The binder covers a patch of strands and loops on CheD, a probable chemoreceptor glutamine deamidase from Pseudomonas. This surface mixes hydrophobic side chains with exposed backbone and several basic residues, and a helical minibinder of 85 residues lies across it.

Target sequence: MSEKLFIKPGGWFFGSGDCQVETVLGSCVTITLWHPAQKLGGLCHFMLPNRLRDAVQKLDGRYGEEAVLWLKGQAWANGVDIRDCEAKLFGGARALVGTNGHHGVGVRNIRFAEECLRAEGVAVVSCDLGGQGHRYLRFDLSNGDVWVRHGAPLALPGSWGKKVL

Starting binder: DDDDDDDDDEKKKIKKKIKKIIKVLEKQLKKQVKDLDMSPEDLKYFTASILEIPPFEYFLDVDGGIDPTILFDALDEVMKERFGL

Here is the predicted structure of the unmutated complex.
Amino acid sequence: MSEKLFIKPGGWFFGSGDCQVETVLGSCVTITLWHPAQKLGGLCHFMLPNRLRDAVQKLDGRYGEEAVLWLKGQAWANGVDIRDCEAKLFGGARALVGTNGHHGVGVRNIRFAEECLRAEGVAVVSCDLGGQGHRYLRFDLSNGDVWVRHGAPLALPGSWGKKVL
Amino acid sequence: DDDDDDDDDEKKKIKKKIKKIIKVLEKQLKKQVKDLDMSPEDLKYFTASILEIPPFEYFLDVDGGIDPTILFDALDEVMKERFGL
């Protein structure tokens, strides 16, 4: 039986072996990295693109910029340049519909992930992004495959479809 | 009192709203996941993780100026209190 790990929003993982890493996404984005030759990789689960920060001692995986820095550091510590990895992108949806405002946090996270990987020179080989609802994601570290199951969005009573009088 | 400027008071109000949102959405989610073939343990983690995301989206949607660190702290505390996670 392979090892199974679950990561929460803001979580991350980097490693190898017979392991499966699971997470759930709404507006958050997961980037998976996979190095086919070395058979190692990792993922993050960020909630916002970035923040203003001074020389922060600890990286926070809830911010995409910091999550990518962490993944890059882990790759480097394992002798891997992320430019040799295959990246995949997931998430950036609206898990909650019918709110009383406008938002684009999912879209902002998608845009950030795409720009960040382009700037880092990392090939995005597939994606499953946007829309409404949630995604259940499973990353198989034994082969680099990612499995996705979609779920329906959730709505608050009385806030969904504001009455326009 | 809603007039307090203390970060602890603001976090307390945010936590209260998060708990109310989760209570409403948990009912919807239970109906949606009723037929999923998952172990009880996996279903617990799956459910908790889905329920954390909508309150985060809600606050960003209704208060774009909210301090994310206060929101994240409030979310973490509620999730630990309600699900042990």

All structures and binding outcomes here are computer predictions, not measurements. Every swap is in the binder, and each mutant is built on the best design so far, the reference, which changes only when a mutant outperforms it.

## Mutant 1: E57W/D61G

In the binder's second helix, E57 hydrogen-bonds to the target's S27 and the backbone of S27, A95 and L96, while D61 bonds to target T99 and H103. The mutant is classed as strongly affinity-reducing in the prediction. No reliable complex emerges. Tryptophan and glycine probably cannot replace the carboxylates' hydrogen bonds, though either swap could be responsible.

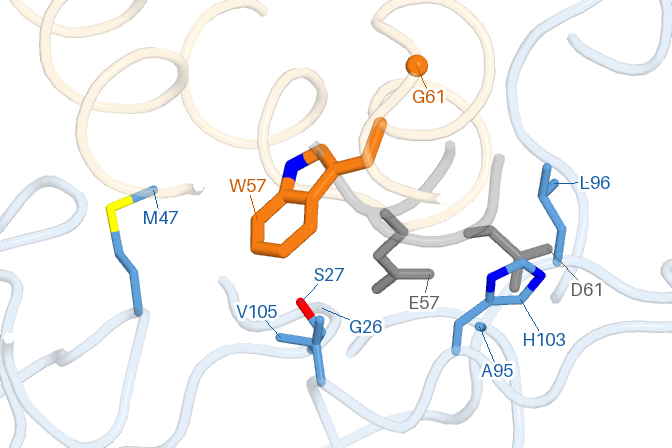
E57W/D61G near target S27, A95, L96 and H103, with old side chains gray, new ones orange and target residues blue. These views use one predicted model apiece and draw its polar contacts as dashes; the text follows the consensus of the predictions, so the two can differ.

## Mutant 2: K20E/Y45L/D63V

Y45, in the second helix, rests on target F6, while K20 and D63 have no lasting target contact. The model expects binding to rise, and this mutant becomes the reference.

L45 keeps the F6 contact, so an aromatic ring seems unnecessary there. E20 and V63 remain off the interface. Elsewhere, binder Q28, L60 and D61 gain contacts with target A155, L48 and G104 respectively, and D61 leaves target G101. No single swap clearly explains the gain.

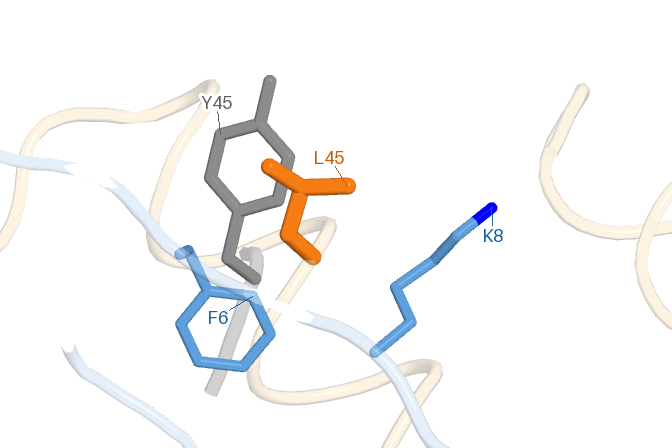
Y45L beside target F6 and K8.

## Mutant 3: L29N/L45M/F56P

Binder L29 grazes target L154, L45 meets F6, and F56 lies against the target's M47, L48 and V105. Incorporating these swaps is predicted to reduce affinity sharply. The binder cannot be placed with confidence. Proline is a plausible culprit, since it removes a broad hydrophobic ring and can distort the second helix.

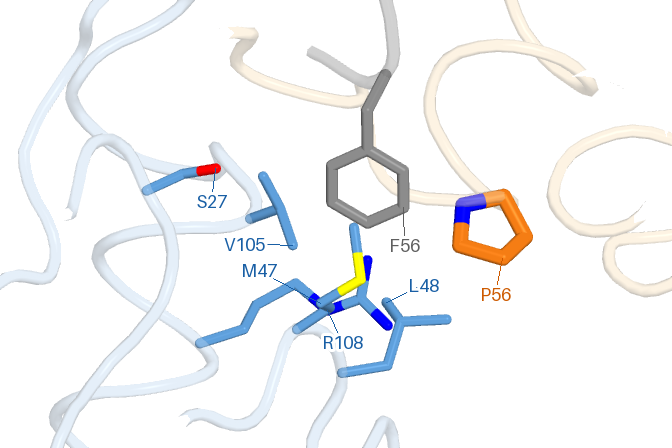
F56P laid onto the reference pose, near target M47, L48 and V105.

## Mutant 4: K17H/Q28A

In the first helix, K17 brushes target W160 and Q28 hydrogen-bonds to the backbone of target A155. Introduced into this binder, the pair is a large setback for predicted binding. The binding mode becomes uncertain. Alanine cannot supply the side-chain bond to A155, which may leave this helix poorly anchored, although K17H could contribute.

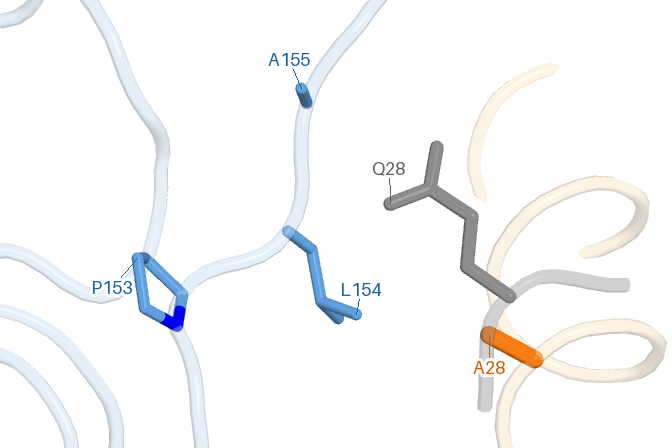
Q28A laid onto the reference pose, beside target P153, L154 and A155.

## Mutant 5: E52D/E57M/P68F

Binder E52 touches target P9, E57 bonds to the target's S27 and A95 loops, and P68, in the third helix, meets target L48. The predicted affinity of this mutant trails the reference by a wide margin. No trustworthy pose is found. Methionine has roughly glutamate's reach but lacks its oxygens, a likely liability, while the shorter D52 and bulkier F68 may add to the damage.

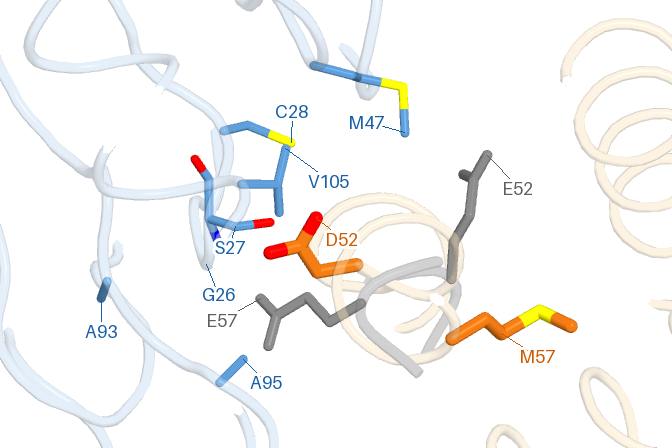
E57M and E52D laid onto the reference pose, near target G26, S27 and A95.

## Mutant 6: L45M/I53V/D61E

Binder L45 contacts target F6, I53 sits on the target's L25 and G26, and D61 lies along target T99, G104 and V105, bonding to the V105 backbone. The computed classification is affinity-reducing.

M45 adds a contact with target K8 and E61 a hydrogen bond to T99, but V53 only skims its surroundings, and binder E57 loses target R94. Looser packing from the shorter valine may outweigh the additions.

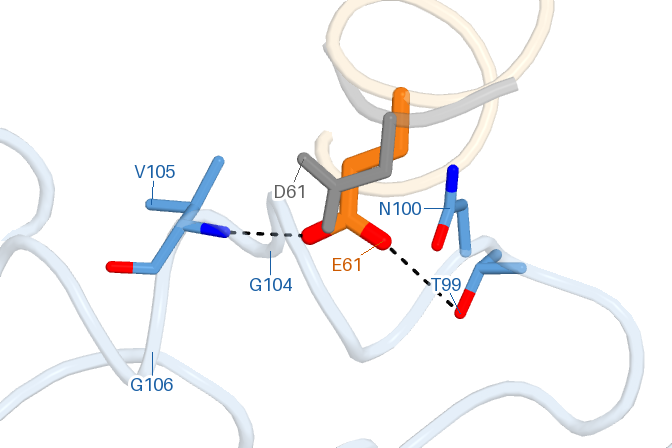
D61E among target T99, G104 and V105.

## Mutant 7: L25M/L29I

The first helix's L25 lies against target L154 and L156, and L29 lightly meets L154. For this pair, the model expects binding to fall steeply.

M25 retains only L154, and I29 has no persistent contact. Farther away, binder E57 loses its bond to the target's S27 backbone, and binder I50 and F56 lose target H134 and V105. These conservative swaps may unsettle how the helices sit together.

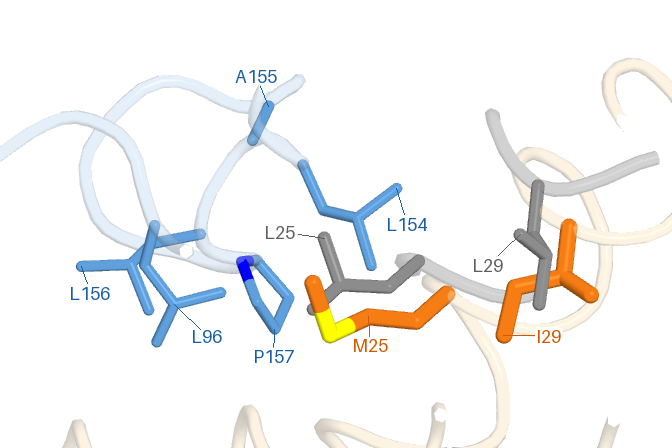
L25M/L29I near target L154, A155 and L156.

## Mutant 8: K17M/Q32W/E57Q

Binder K17 has a glancing contact with target W160, Q32 bonds to the backbone of target A152, and E57 holds the target's S27 and A95 loops. Incorporating the three swaps is predicted to cut affinity greatly. The model settles on no dependable complex. Glutamine keeps glutamate's shape, so charge may matter at 57, but the bulky W32 is another suspect.

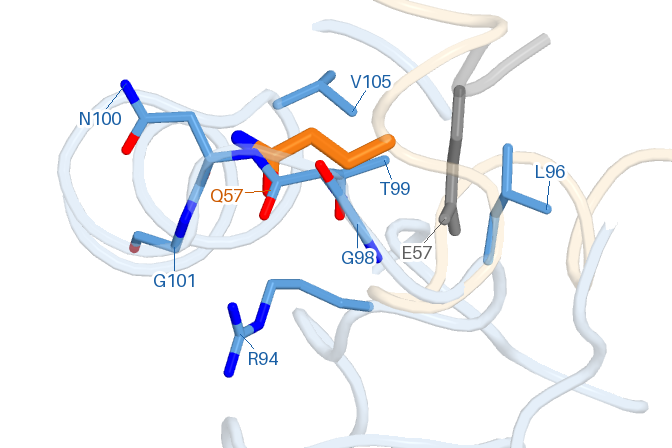
E57Q laid onto the reference pose, near target R94, L96 and T99.

## Mutant 9: F46Y/E57H

Binder F46 rests on the target's V24 and Y136, and E57 bonds to target S27, A95 and L96. In this binder, the pair is a major setback for modelled binding.

Y46 keeps those contacts and adds a hydrogen bond to target H134. H57 bonds to the A95 backbone but loses the bonds to S27 and L96. Histidine probably cannot bridge both loops as a carboxylate does.

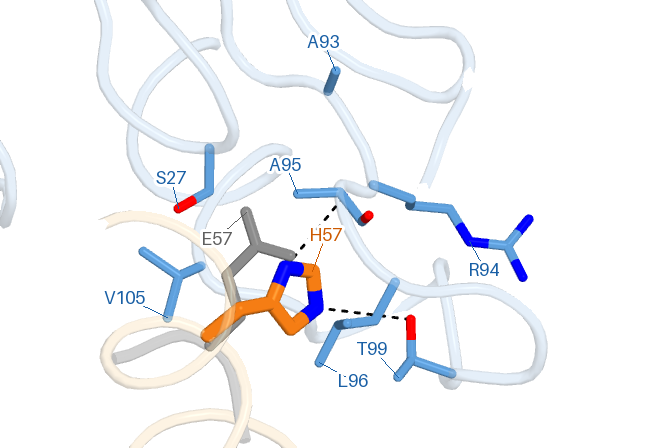
E57H among target S27, R94, A95 and L96.

## Mutant 10: I21L/Q32E

In the first helix, I21 touches target L156 and W160, and Q32 bonds to the target's A152 backbone. The predicted affinity roughly equals that of the reference, which stays in place. L21 keeps L156 but loses W160, and E32 preserves the backbone bond. Retaining the main interactions seems sufficient here.

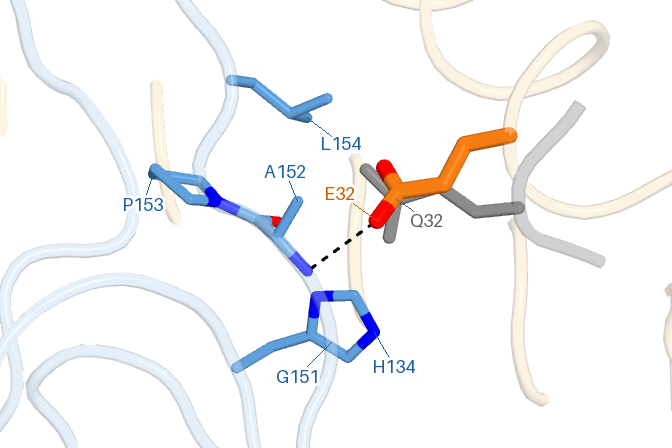
Q32E near target G151, A152 and P153.

## Mutant 11: L25N/D42N

Binder L25 lies against target L154 and L156, while D42, in the second helix, only grazes target K4. The prediction classes this mutant as affinity-enhancing, and it becomes the reference.

N25 hydrogen-bonds to the target's A155 backbone, which binder Q28 releases. N42 bonds to the backbone of target K4 and touches F6. Binder I21, V24 and L45 also gain target P157, A155 and K8 respectively. Asparagine's amide can both donate and accept hydrogen bonds, which plausibly suits these exposed backbone edges, but neither swap is tested alone.

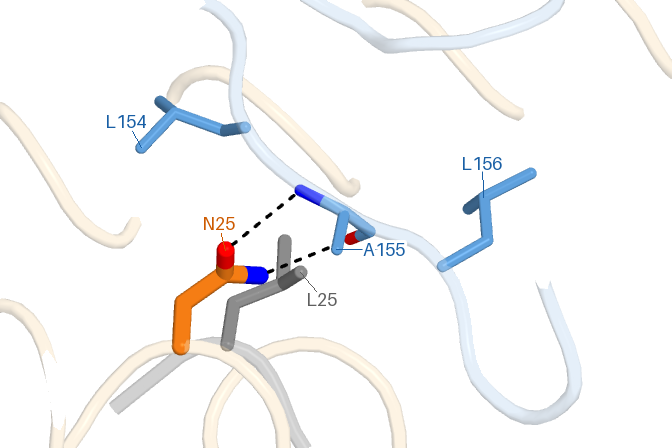
L25N beside target L154, A155 and L156.

## Mutant 12: L45M/F72G

Binder L45 touches target F6 and K8, and F72, in the third helix, nestles among the target's M47, L48, R62 and Y63. The model expects binding to drop markedly.

M45 keeps both partners, whereas G72 retains just a faint contact with R62. Binder F56 also loses target L48. Removing the ring likely leaves this hydrophobic patch uncovered, and glycine may weaken the helix.

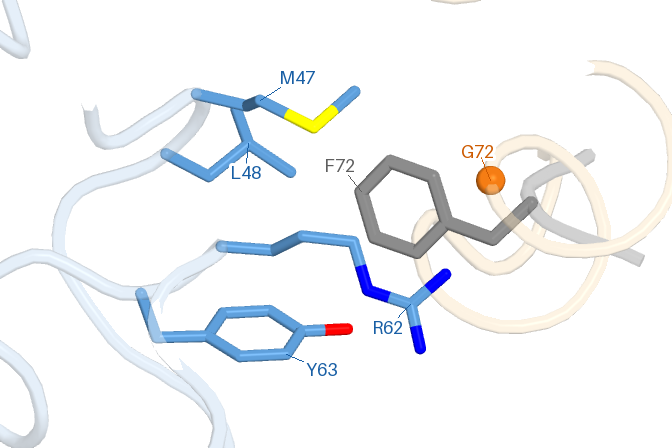
F72G facing target M47, L48, R62 and Y63.

## Mutant 13: I21W/E57F/P68W

Binder I21 meets target L156 and P157, E57 bonds to the target's S27 and A95 loops, and P68 touches target L48. Incorporating these aromatics is predicted to lower affinity severely. No convincing pose results. Phenylalanine cannot make glutamate's hydrogen bonds, and either tryptophan may crowd its site.

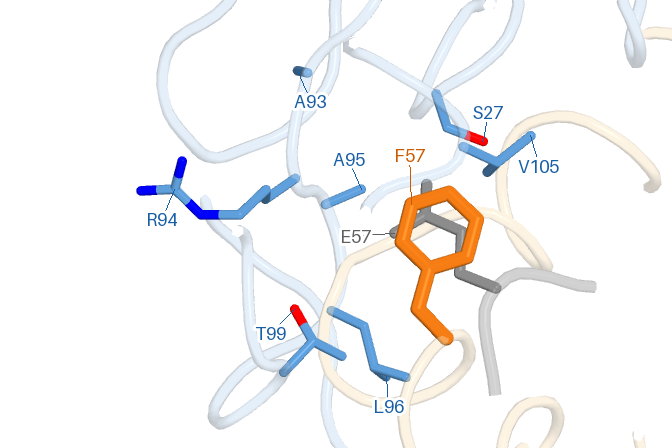
E57F laid onto the reference pose, near target S27, A95 and L96.

## Mutant 14: E52D/F72M/D76Y

Binder E52 touches target P9, F72 covers the patch around target L48 and Y63, and D76 forms a salt bridge with target R62. Together, the swaps are a large setback for predicted binding. The binder's placement is unresolved. Losing both the ring and the neighboring charge could loosen the third helix, though E52D may share the blame.

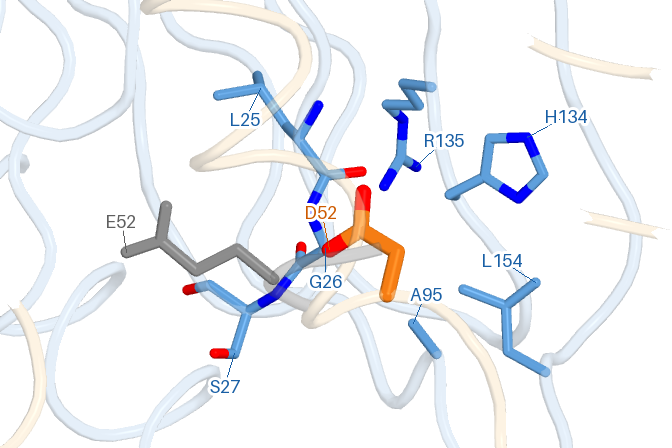
E52D laid onto the reference pose, with target L25, G26, S27 and H134 shown.

## Mutant 15: I21L/V24L/M38L

Binder I21 and V24 lie along the target's L156 and P157, V24 also meets target A155, and the loop residue M38 touches target Y136. The computed affinity falls far short of the reference.

The pose shifts, and none of the new leucines holds a stable target contact. Binder Y58 also loses target L156. Since I21L was tolerated in an earlier background, V24L or M38L seems the likelier cause.

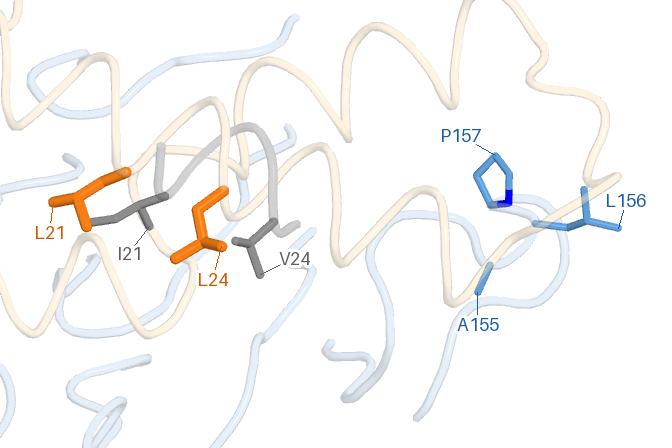
V24L and I21L near target A155, L156 and P157.

## Mutant 16: D37R/F46M

The binder's loop residue D37 brushes target K4, and F46 rests on the target's F6, V24 and Y136. The predicted classification is affinity-neutral, and the reference is retained.

R37 makes no lasting contact, and binder M38 loses Y136, but M46 keeps all of phenylalanine's partners. A flexible hydrophobic chain apparently covers this strand surface adequately.

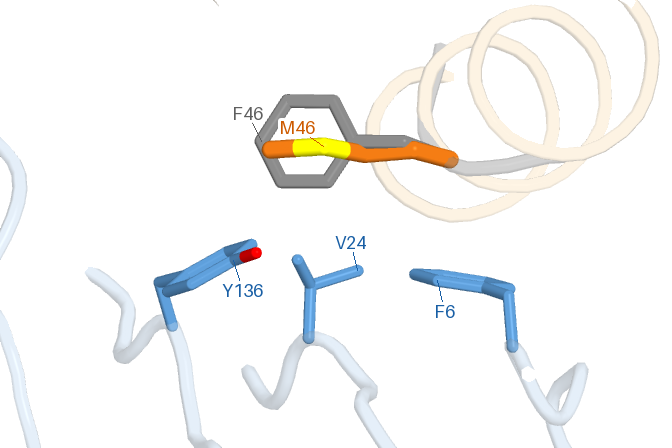
F46M against target F6, V24 and Y136.

## Mutant 17: L45F/E52P

In the second helix, L45 contacts target F6 and K8, and E52 touches target P9. For this pair, the model expects binding to fall a long way.

F45 only skims F6, and P52 has no steady partner. Binder V24 and M38 lose contacts too. The starting tyrosine shows that a ring can fit at 45, so proline disturbing the helix is the more plausible explanation.

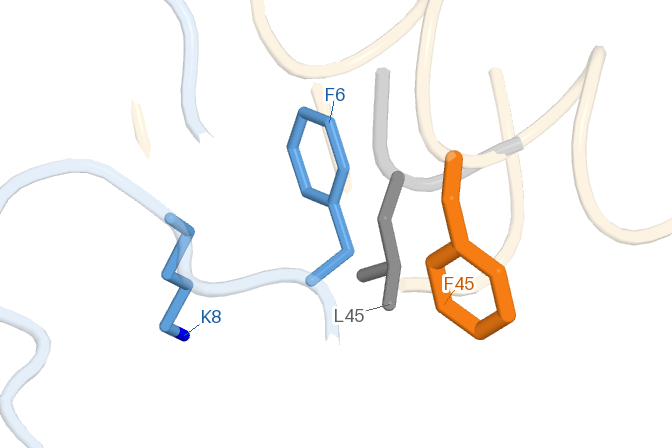
L45F beside target F6 and K8.

## What the predictions favor

The best design is mutant 11, which carries K20E/L25N/D42N/Y45L/D63V. It is predicted to bind better than the starting binder, with a confidently modelled interface.

Final binder: DDDDDDDDDEKKKIKKKIKEIIKVNEKQLKKQVKDLDMSPENLKLFTASILEIPPFEYFLDVVGGIDPTILFDALDEVMKERFGL

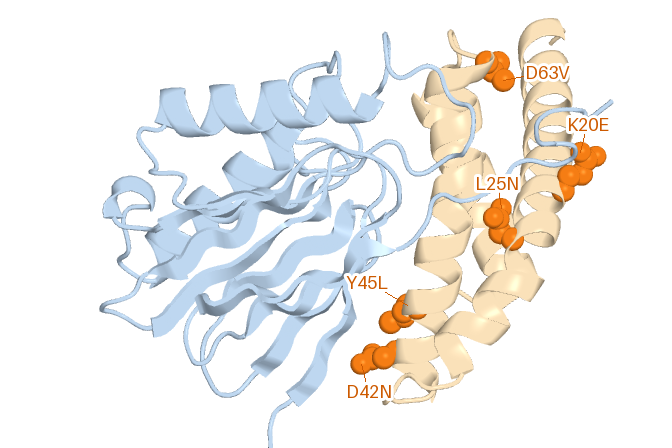
The final complex, with the target pale blue, the binder pale orange and side chains that differ from the start as orange spheres.

The predictions favor polar side chains where the target exposes backbone. Keep glutamate at binder 57, bridging the target's S27 and A95 loops: every mutant replacing it fares far worse, although each carries other swaps. Asparagines at binder 25 and 42, introduced together, suit the backbone of target A155 and K4.

Hydrophobic packing carries much of the remaining interface. The predictions favor binder F56 and F72 around target M47 and L48, with binder D76 nearby to pair with target R62. They also support binder I21 and V24 against target L156 and P157, and isoleucine at binder 53 beside target G26. On the target's F6 strand, leucine serves at binder 45, and either phenylalanine or methionine at 46.

Avoid proline at binder 52 or 56, glycine at 72 and large aromatics at 68, bearing in mind that these warnings come from combined swaps. Even conservative changes along the first helix can accompany large predicted losses, and an added hydrogen bond may not compensate for lost contacts elsewhere.